# Nanobody variants against ribose-5-phosphate isomerase A

The target is ribose-5-phosphate isomerase A from Nitrososphaerota: MSKEEAIRNMGEKVAQNIKDGQLLGLGSGSAVASFVNALGKRIQDEKLEIHGIPTSMQVEIIAKSNGIILESSSLIPQIDIVVDGADQIDADFVMIKGGGGAHFREKIIIAAANESIIVADSSKYVEIITWPVPLEVSEFSRFFVEEKIKLMNGDPVLRTLNKGYPFFTQNGNLIIDAHFGEITNPKNLEQLLLNIPGIIANGIFSTKINKFFRANSDGTVDII

The starting nanobody, numbered sequentially along its chain, is: QVQLVESGGGLVQAGGSLRLSCAASGSNEIFPSMGWYRQAPGKQREVVATSFLNGKTKYADSVKGRFTISRDNDKNTVDLQMNNLKPEDTADYYCRAGSGEYGSYYYEYWGQGTQVTVSS

Predicted complex (target, then binder):
Amino acid sequence: MSKEEAIRNMGEKVAQNIKDGQLLGLGSGSAVASFVNALGKRIQDEKLEIHGIPTSMQVEIIAKSNGIILESSSLIPQIDIVVDGADQIDADFVMIKGGGGAHFREKIIIAAANESIIVADSSKYVEIITWPVPLEVSEFSRFFVEEKIKLMNGDPVLRTLNKGYPFFTQNGNLIIDAHFGEITNPKNLEQLLLNIPGIIANGIFSTKINKFFRANSDGTVDII
Amino acid sequence: QVQLVESGGGLVQAGGSLRLSCAASGSNEIFPSMGWYRQAPGKQREVVATSFLNGKTKYADSVKGRFTISRDNDKNTVDLQMNNLKPEDTADYYCRAGSGEYGSYYYEYWGQGTQVTVSS
């Protein structure tokens, strides 16, 4: 069983949790895309009416093509279920997100939803977070934030695309990837980063999640 | 141009009832969602109730069991029946309709609001 097959099986399993008439918060990334594709088949086969609030153009396009009715941010307070991915998940289930730059919007819909589901393959599960922490910042705040990260013994790196163009989020902002090495107390780091003016959103997610779906390399799916 | 016009606001004693109505004109579009929001003095605007195409409805916790939203797609209207009103329900009430546009941008329409005052 390939990793891709395991992720597809996970998406199908999560899709069975969706009920007709629900409003979903849709995270970004390939694991969420797999879920949306599986849900799209259910929508077609069962004639479901599903509404969704996307966090990026990536998931917006996939959701629309799968028959999910898109809704604006004004309905965020009424989200039934959010389904989202993660870049790393530690032993205490603190997450790093923001590899795709959607973590500002993802943090909002996770906080708003009645139920939260994280989908990730087993390679995302680690003992200690080592992923750089994505920081969404404006152009105006960039250098101030970079200096603050250096004072915290981090290494701030502006995220760029190929050809050296700066990466811009869906909100029109920059990403600084802050390298801290091994992060042994991510909850504390999240709070420290929240206090720095100019950080619009940091990629540490310490909020409690209702369910984790883990796709294993043998094709099995754990619900944690 | 789509216009949303609210009606039915007014002054009512605590424990009383009001029915708000919102009519959409200027489009034959059936909106994916229609609903009511409110803004009390000194507070942020909050969702009260939303009605979706298949009859599914959602309510803010503070109004569950007391308010009932309904829509008529043929008339392009959405109504809010408000029962057992409390002084805390005093607010400007706004109608919203969502367009469900393709792509990254969504259009939504808002009414001008109708005032509800609940006296103790």

All structures and outcomes below are computed predictions, and none has been checked by experiment.

## 1. P32→L + F52→V + Y59→H + Y106→G

With P32→L + F52→V + Y59→H + Y106→G, the nanobody is predicted to bind far worse than the starting design. Originally, binder P32 rests on target I69, binder F52 on target H51, and binder Y106 on target L70 and S72, while binder Y59 only grazes target Q78. The variant cannot be placed reliably. Losing two well-packed aromatic rings is a plausible cause, although no change is isolated.

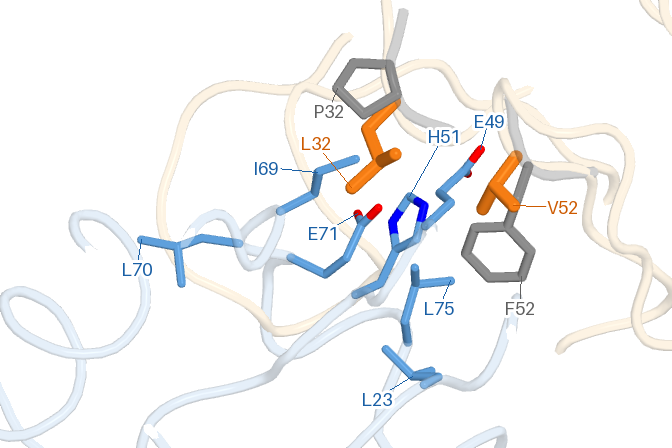
P32→L and F52→V are laid onto the earlier pose near target H51 and I69, with old side chains gray, new ones orange and target residues blue. In every panel, a dashed line is a polar contact in that particular model; the text goes by what most predictions agree on, which may be fewer bonds.

## 2. P32→R + F52→R + N54→K + Y102→E

The combination P32→R + F52→R + N54→K + Y102→E scores far below the start. Charged side chains replace four neutral binder residues that lie against target I69, H51, E49 and K64, respectively. The last two pairings look complementary in charge, yet no dependable binding mode emerges. The cost of partly burying several charges may outweigh any attraction.

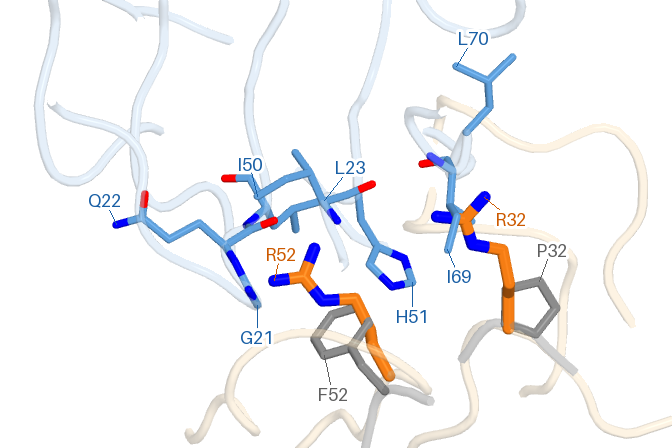
P32→R and F52→R are overlaid on the earlier pose beside target L23, H51 and I69.

## 3. P32→H + L53→K + G98→I + E108→D

Predicted binding is much weaker after P32→H + L53→K + G98→I + E108→D. In the start, binder P32 meets target I69, the binder's L53 backbone hydrogen-bonds to target E49, and binder E108 bonds to target S72 and S74. Binder G98 has no lasting contact, but a branched residue there could distort CDR3. The variant's position is uncertain, and the four effects cannot be separated.

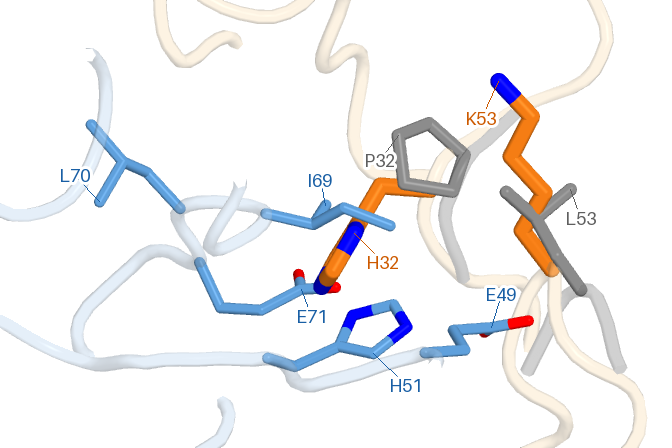
P32→H and L53→K appear on the earlier pose with target E49, H51 and I69.

## 4. S33→Y + Y106→N

The pair S33→Y + Y106→N is predicted to be strongly deleterious. Binder S33 normally hydrogen-bonds to target E71, and binder Y106 covers target L70 and S72. No trustworthy complex is obtained. Tyrosine may crowd the first site, asparagine may underfill the second, or both.

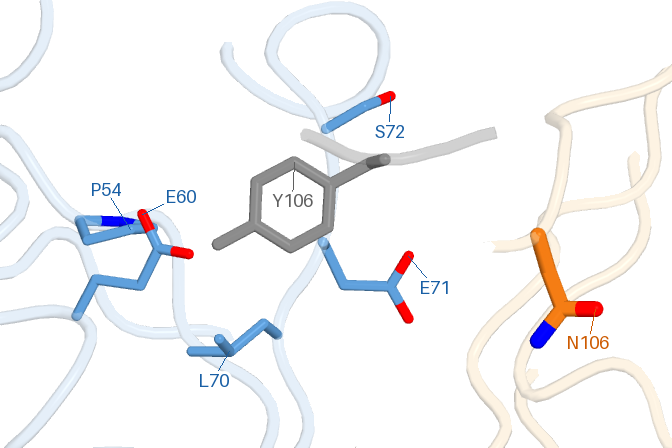
Y106→N is superimposed on the earlier pose near target E60, L70 and S72.

## 5. T50→V + S104→T

The modelled interface deteriorates sharply with T50→V + S104→T. In the start, binder T50 hydrogen-bonds to target Q78, and the binder's S104 backbone to target E60. Valine has threonine's shape without its hydroxyl, so a lost polar contact may explain why the variant has no well-defined placement.

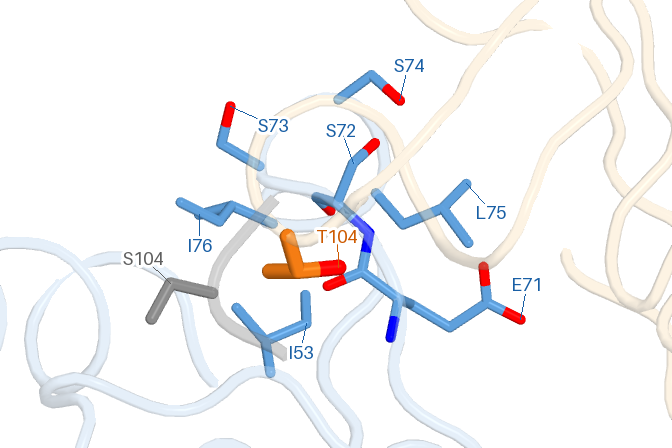
S104→T is laid onto the earlier pose, with target E71, S72, S74 and L75 drawn.

## 6. R96→L

On its own, R96→L scores far below the start. Binder R96 forms a salt bridge with target E71 and hydrogen bonds with target S72 and S74. A leucine side chain can supply none of these, and the variant finds no convincing fit. A short, nonpolar residue appears ill suited to this polar patch.

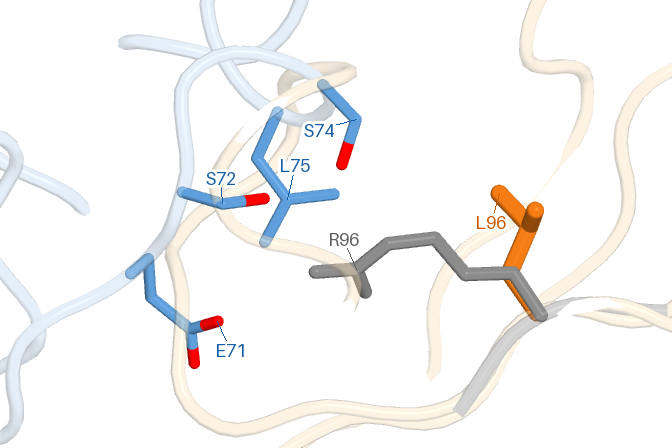
R96→L is overlaid on the earlier pose among target E71, S72, S74 and L75.

## 7. S104→T

Alone, S104→T is predicted to be roughly neutral, and it is not kept. The binder's backbone hydrogen bond to target E60 disappears with no stable replacement, so it seems dispensable. The loss in step 5 therefore probably comes from T50→V, alone or through the pairing.

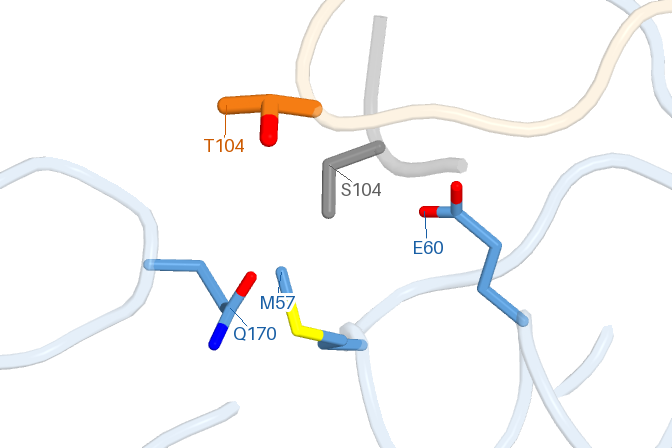
S104→T is shown with target M57, E60 and Q170.

## 8. L53→Y + Y59→W + R96→K + E108→Q

The variant L53→Y + Y59→W + R96→K + E108→Q is predicted to bind far worse than the start. It adds bulk near target E49 and Q78 and alters both binder residues that hydrogen-bond to target S72 and S74. Lysine keeps arginine's charge but lacks its broad array of donors, which may matter here. Without a reliable structure, the cause remains open.

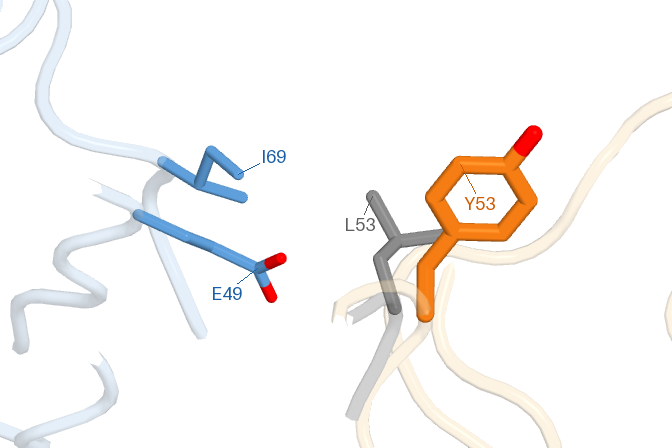
L53→Y appears on the earlier pose beside target E49 and I69.

## 9. Y105→H

The change Y105→H scores above the start, giving a new best design so far. Binder Y105 only brushes target E60, and histidine makes no persistent contact. Elsewhere, binder W110 comes to rest against target S74. The benefit may be indirect, since the contacts at position 105 do not explain it.

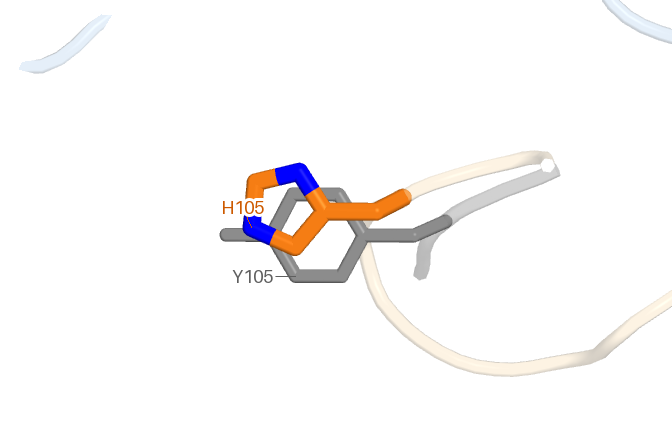
Y105→H is shown with no target residue near enough to draw.

## 10. H105→Y + E108→D

The modelled interface improves with H105→Y + E108→D, and this variant is carried forward. Restoring tyrosine leaves E108→D as the only difference from the start, so the gain over that design belongs to aspartate.

Binder D108 keeps the hydrogen bonds to target S72 and S74 with a side chain one carbon shorter. Binder S99 gains packing and hydrogen bonds with target E71. Meanwhile, binder R96 loses its bond to target S72, and binder G100 and Y102 release target K64. The shorter reach may seat CDR3 more favorably along target residues 71–74.

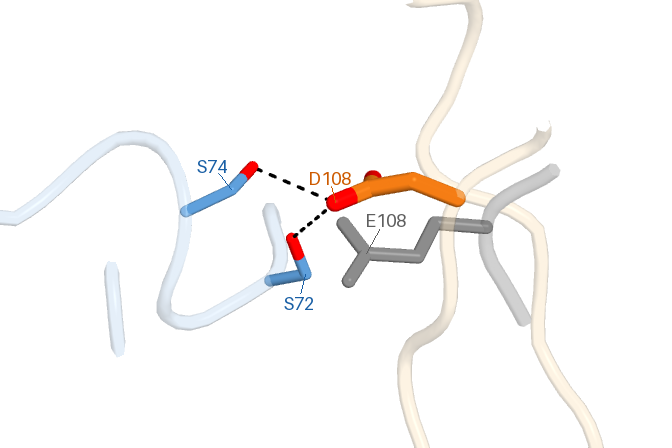
E108→D is shown facing target S72 and S74.

## 11. P32→K

With P32→K, predicted binding is far weaker than for the best design so far. Lysine still lies against target I69, and binder E101 even moves out of a close approach to the like-charged target E60. These contacts do not account for the loss. Proline's rigidity may support CDR1 in this sequence context.

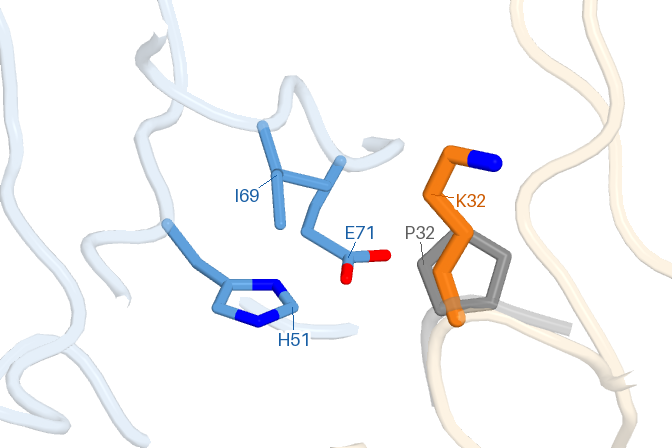
P32→K is shown near target H51, I69 and E71.

## 12. E101→D

The change E101→D is predicted to be deleterious and is dropped. Binder E101 forms a salt bridge with target K64 despite lying near target E60, whereas aspartate scarcely reaches the lysine. Binder S99 also loses its hydrogen bonds and packing with target E71. The shortening that helps at position 108 seems to leave too little reach here.

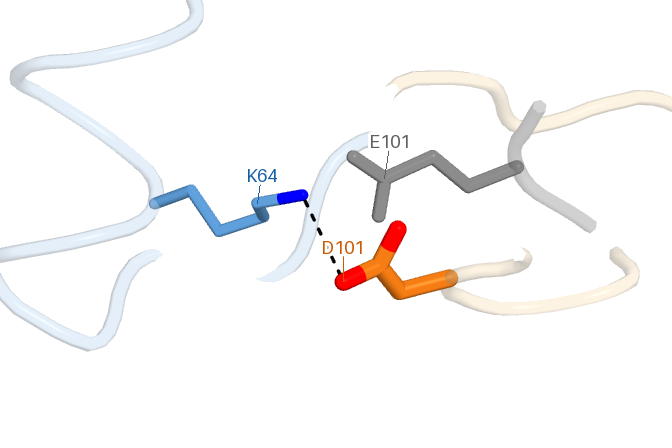
E101→D is shown beside target K64, with the old binder laid onto the new pose.

## 13. F52→Y + S99→T + S104→G + D108→Q

Together, F52→Y + S99→T + S104→G + D108→Q score far below the step 10 design. Beforehand, binder F52 leans on target H51, while hydrogen bonds join binder S99 to target E71 and S72, binder S104 to target E60, and binder D108 to target S72 and S74. The new arrangement is unresolved. Disturbing the polar network is a reasonable explanation, but no single change can be blamed.

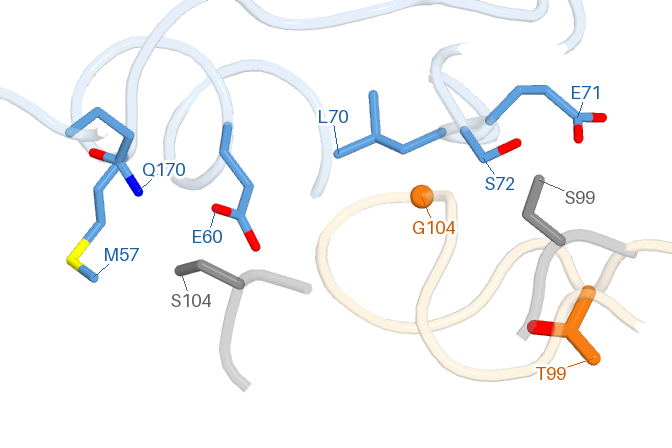
S99→T and S104→G are superimposed on the earlier pose near target E60, E71 and S72.

## 14. P32→K + L53→K + N54→G + Y59→T

The set P32→K + L53→K + N54→G + Y59→T is predicted to bind better than the step 10 design, and all four changes are kept. Binder K32 retains the contact with target I69, extends onto target E71 and hydrogen-bonds to the target's L70 backbone. Binder K53 only skims target E49 and I69, binder G54 keeps just a backbone bond to target E49, and binder T59 remains marginal at target Q78.

Binder K56 and K58 gain packing against target D20 and L23, respectively. In exchange, binder R96 loses its salt bridge to target E71 and its bond to target S74, and binder S99 loses its backbone bond to target E71. Since P32→K alone is predicted to be strongly deleterious, its effect appears to depend on the accompanying CDR2 changes, which may let the binder settle differently.

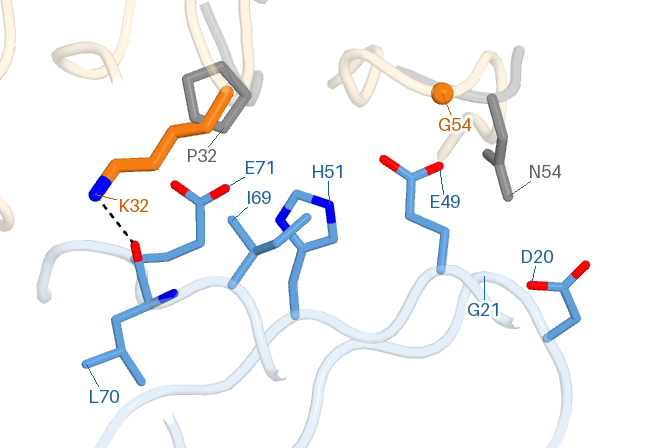
P32→K and N54→G are shown with target E49, I69, L70 and E71.

## What the predictions favor

The best design overall carries P32→K + L53→K + N54→G + Y59→T + E108→D. It has a confidently modelled interface and is predicted to bind far better than the start.

Its sequence is: QVQLVESGGGLVQAGGSLRLSCAASGSNEIFKSMGWYRQAPGKQREVVATSFKGGKTKTADSVKGRFTISRDNDKNTVDLQMNNLKPEDTADYYCRAGSGEYGSYYYDYWGQGTQVTVSS

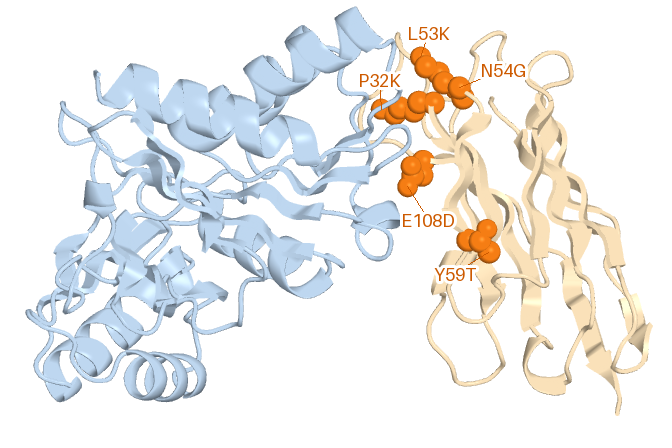
The whole final complex shows the target in pale blue and the binder in pale orange, with side chains that differ from the start as orange spheres.

The predictions favor polar partners for target E71, S72 and S74: on the binder, a small hydroxyl side chain at 33, tyrosine at 37 and, most clearly, aspartate rather than glutamate at 108. Arginine is preferred to leucine at binder position 96, although it ends up packing against target L75 without its salt bridge. At binder position 101, the longer glutamate is preferred.

Around this patch, the binder's aromatic F52 covers target H51, and its Y106 covers target E60 and S72. Binder T50 offers a hydrogen bond to target Q78, while binder K56 and K58 pair with target D20 and D80. These preferences rest on modelled contacts or combined changes, so they are less certain.

The predictions argue against stripping those aromatic rings or replacing hydrogen-bonding side chains with nonpolar ones. Lysine at binder position 32 is favored only in company with the CDR2 changes, so that set is best kept together.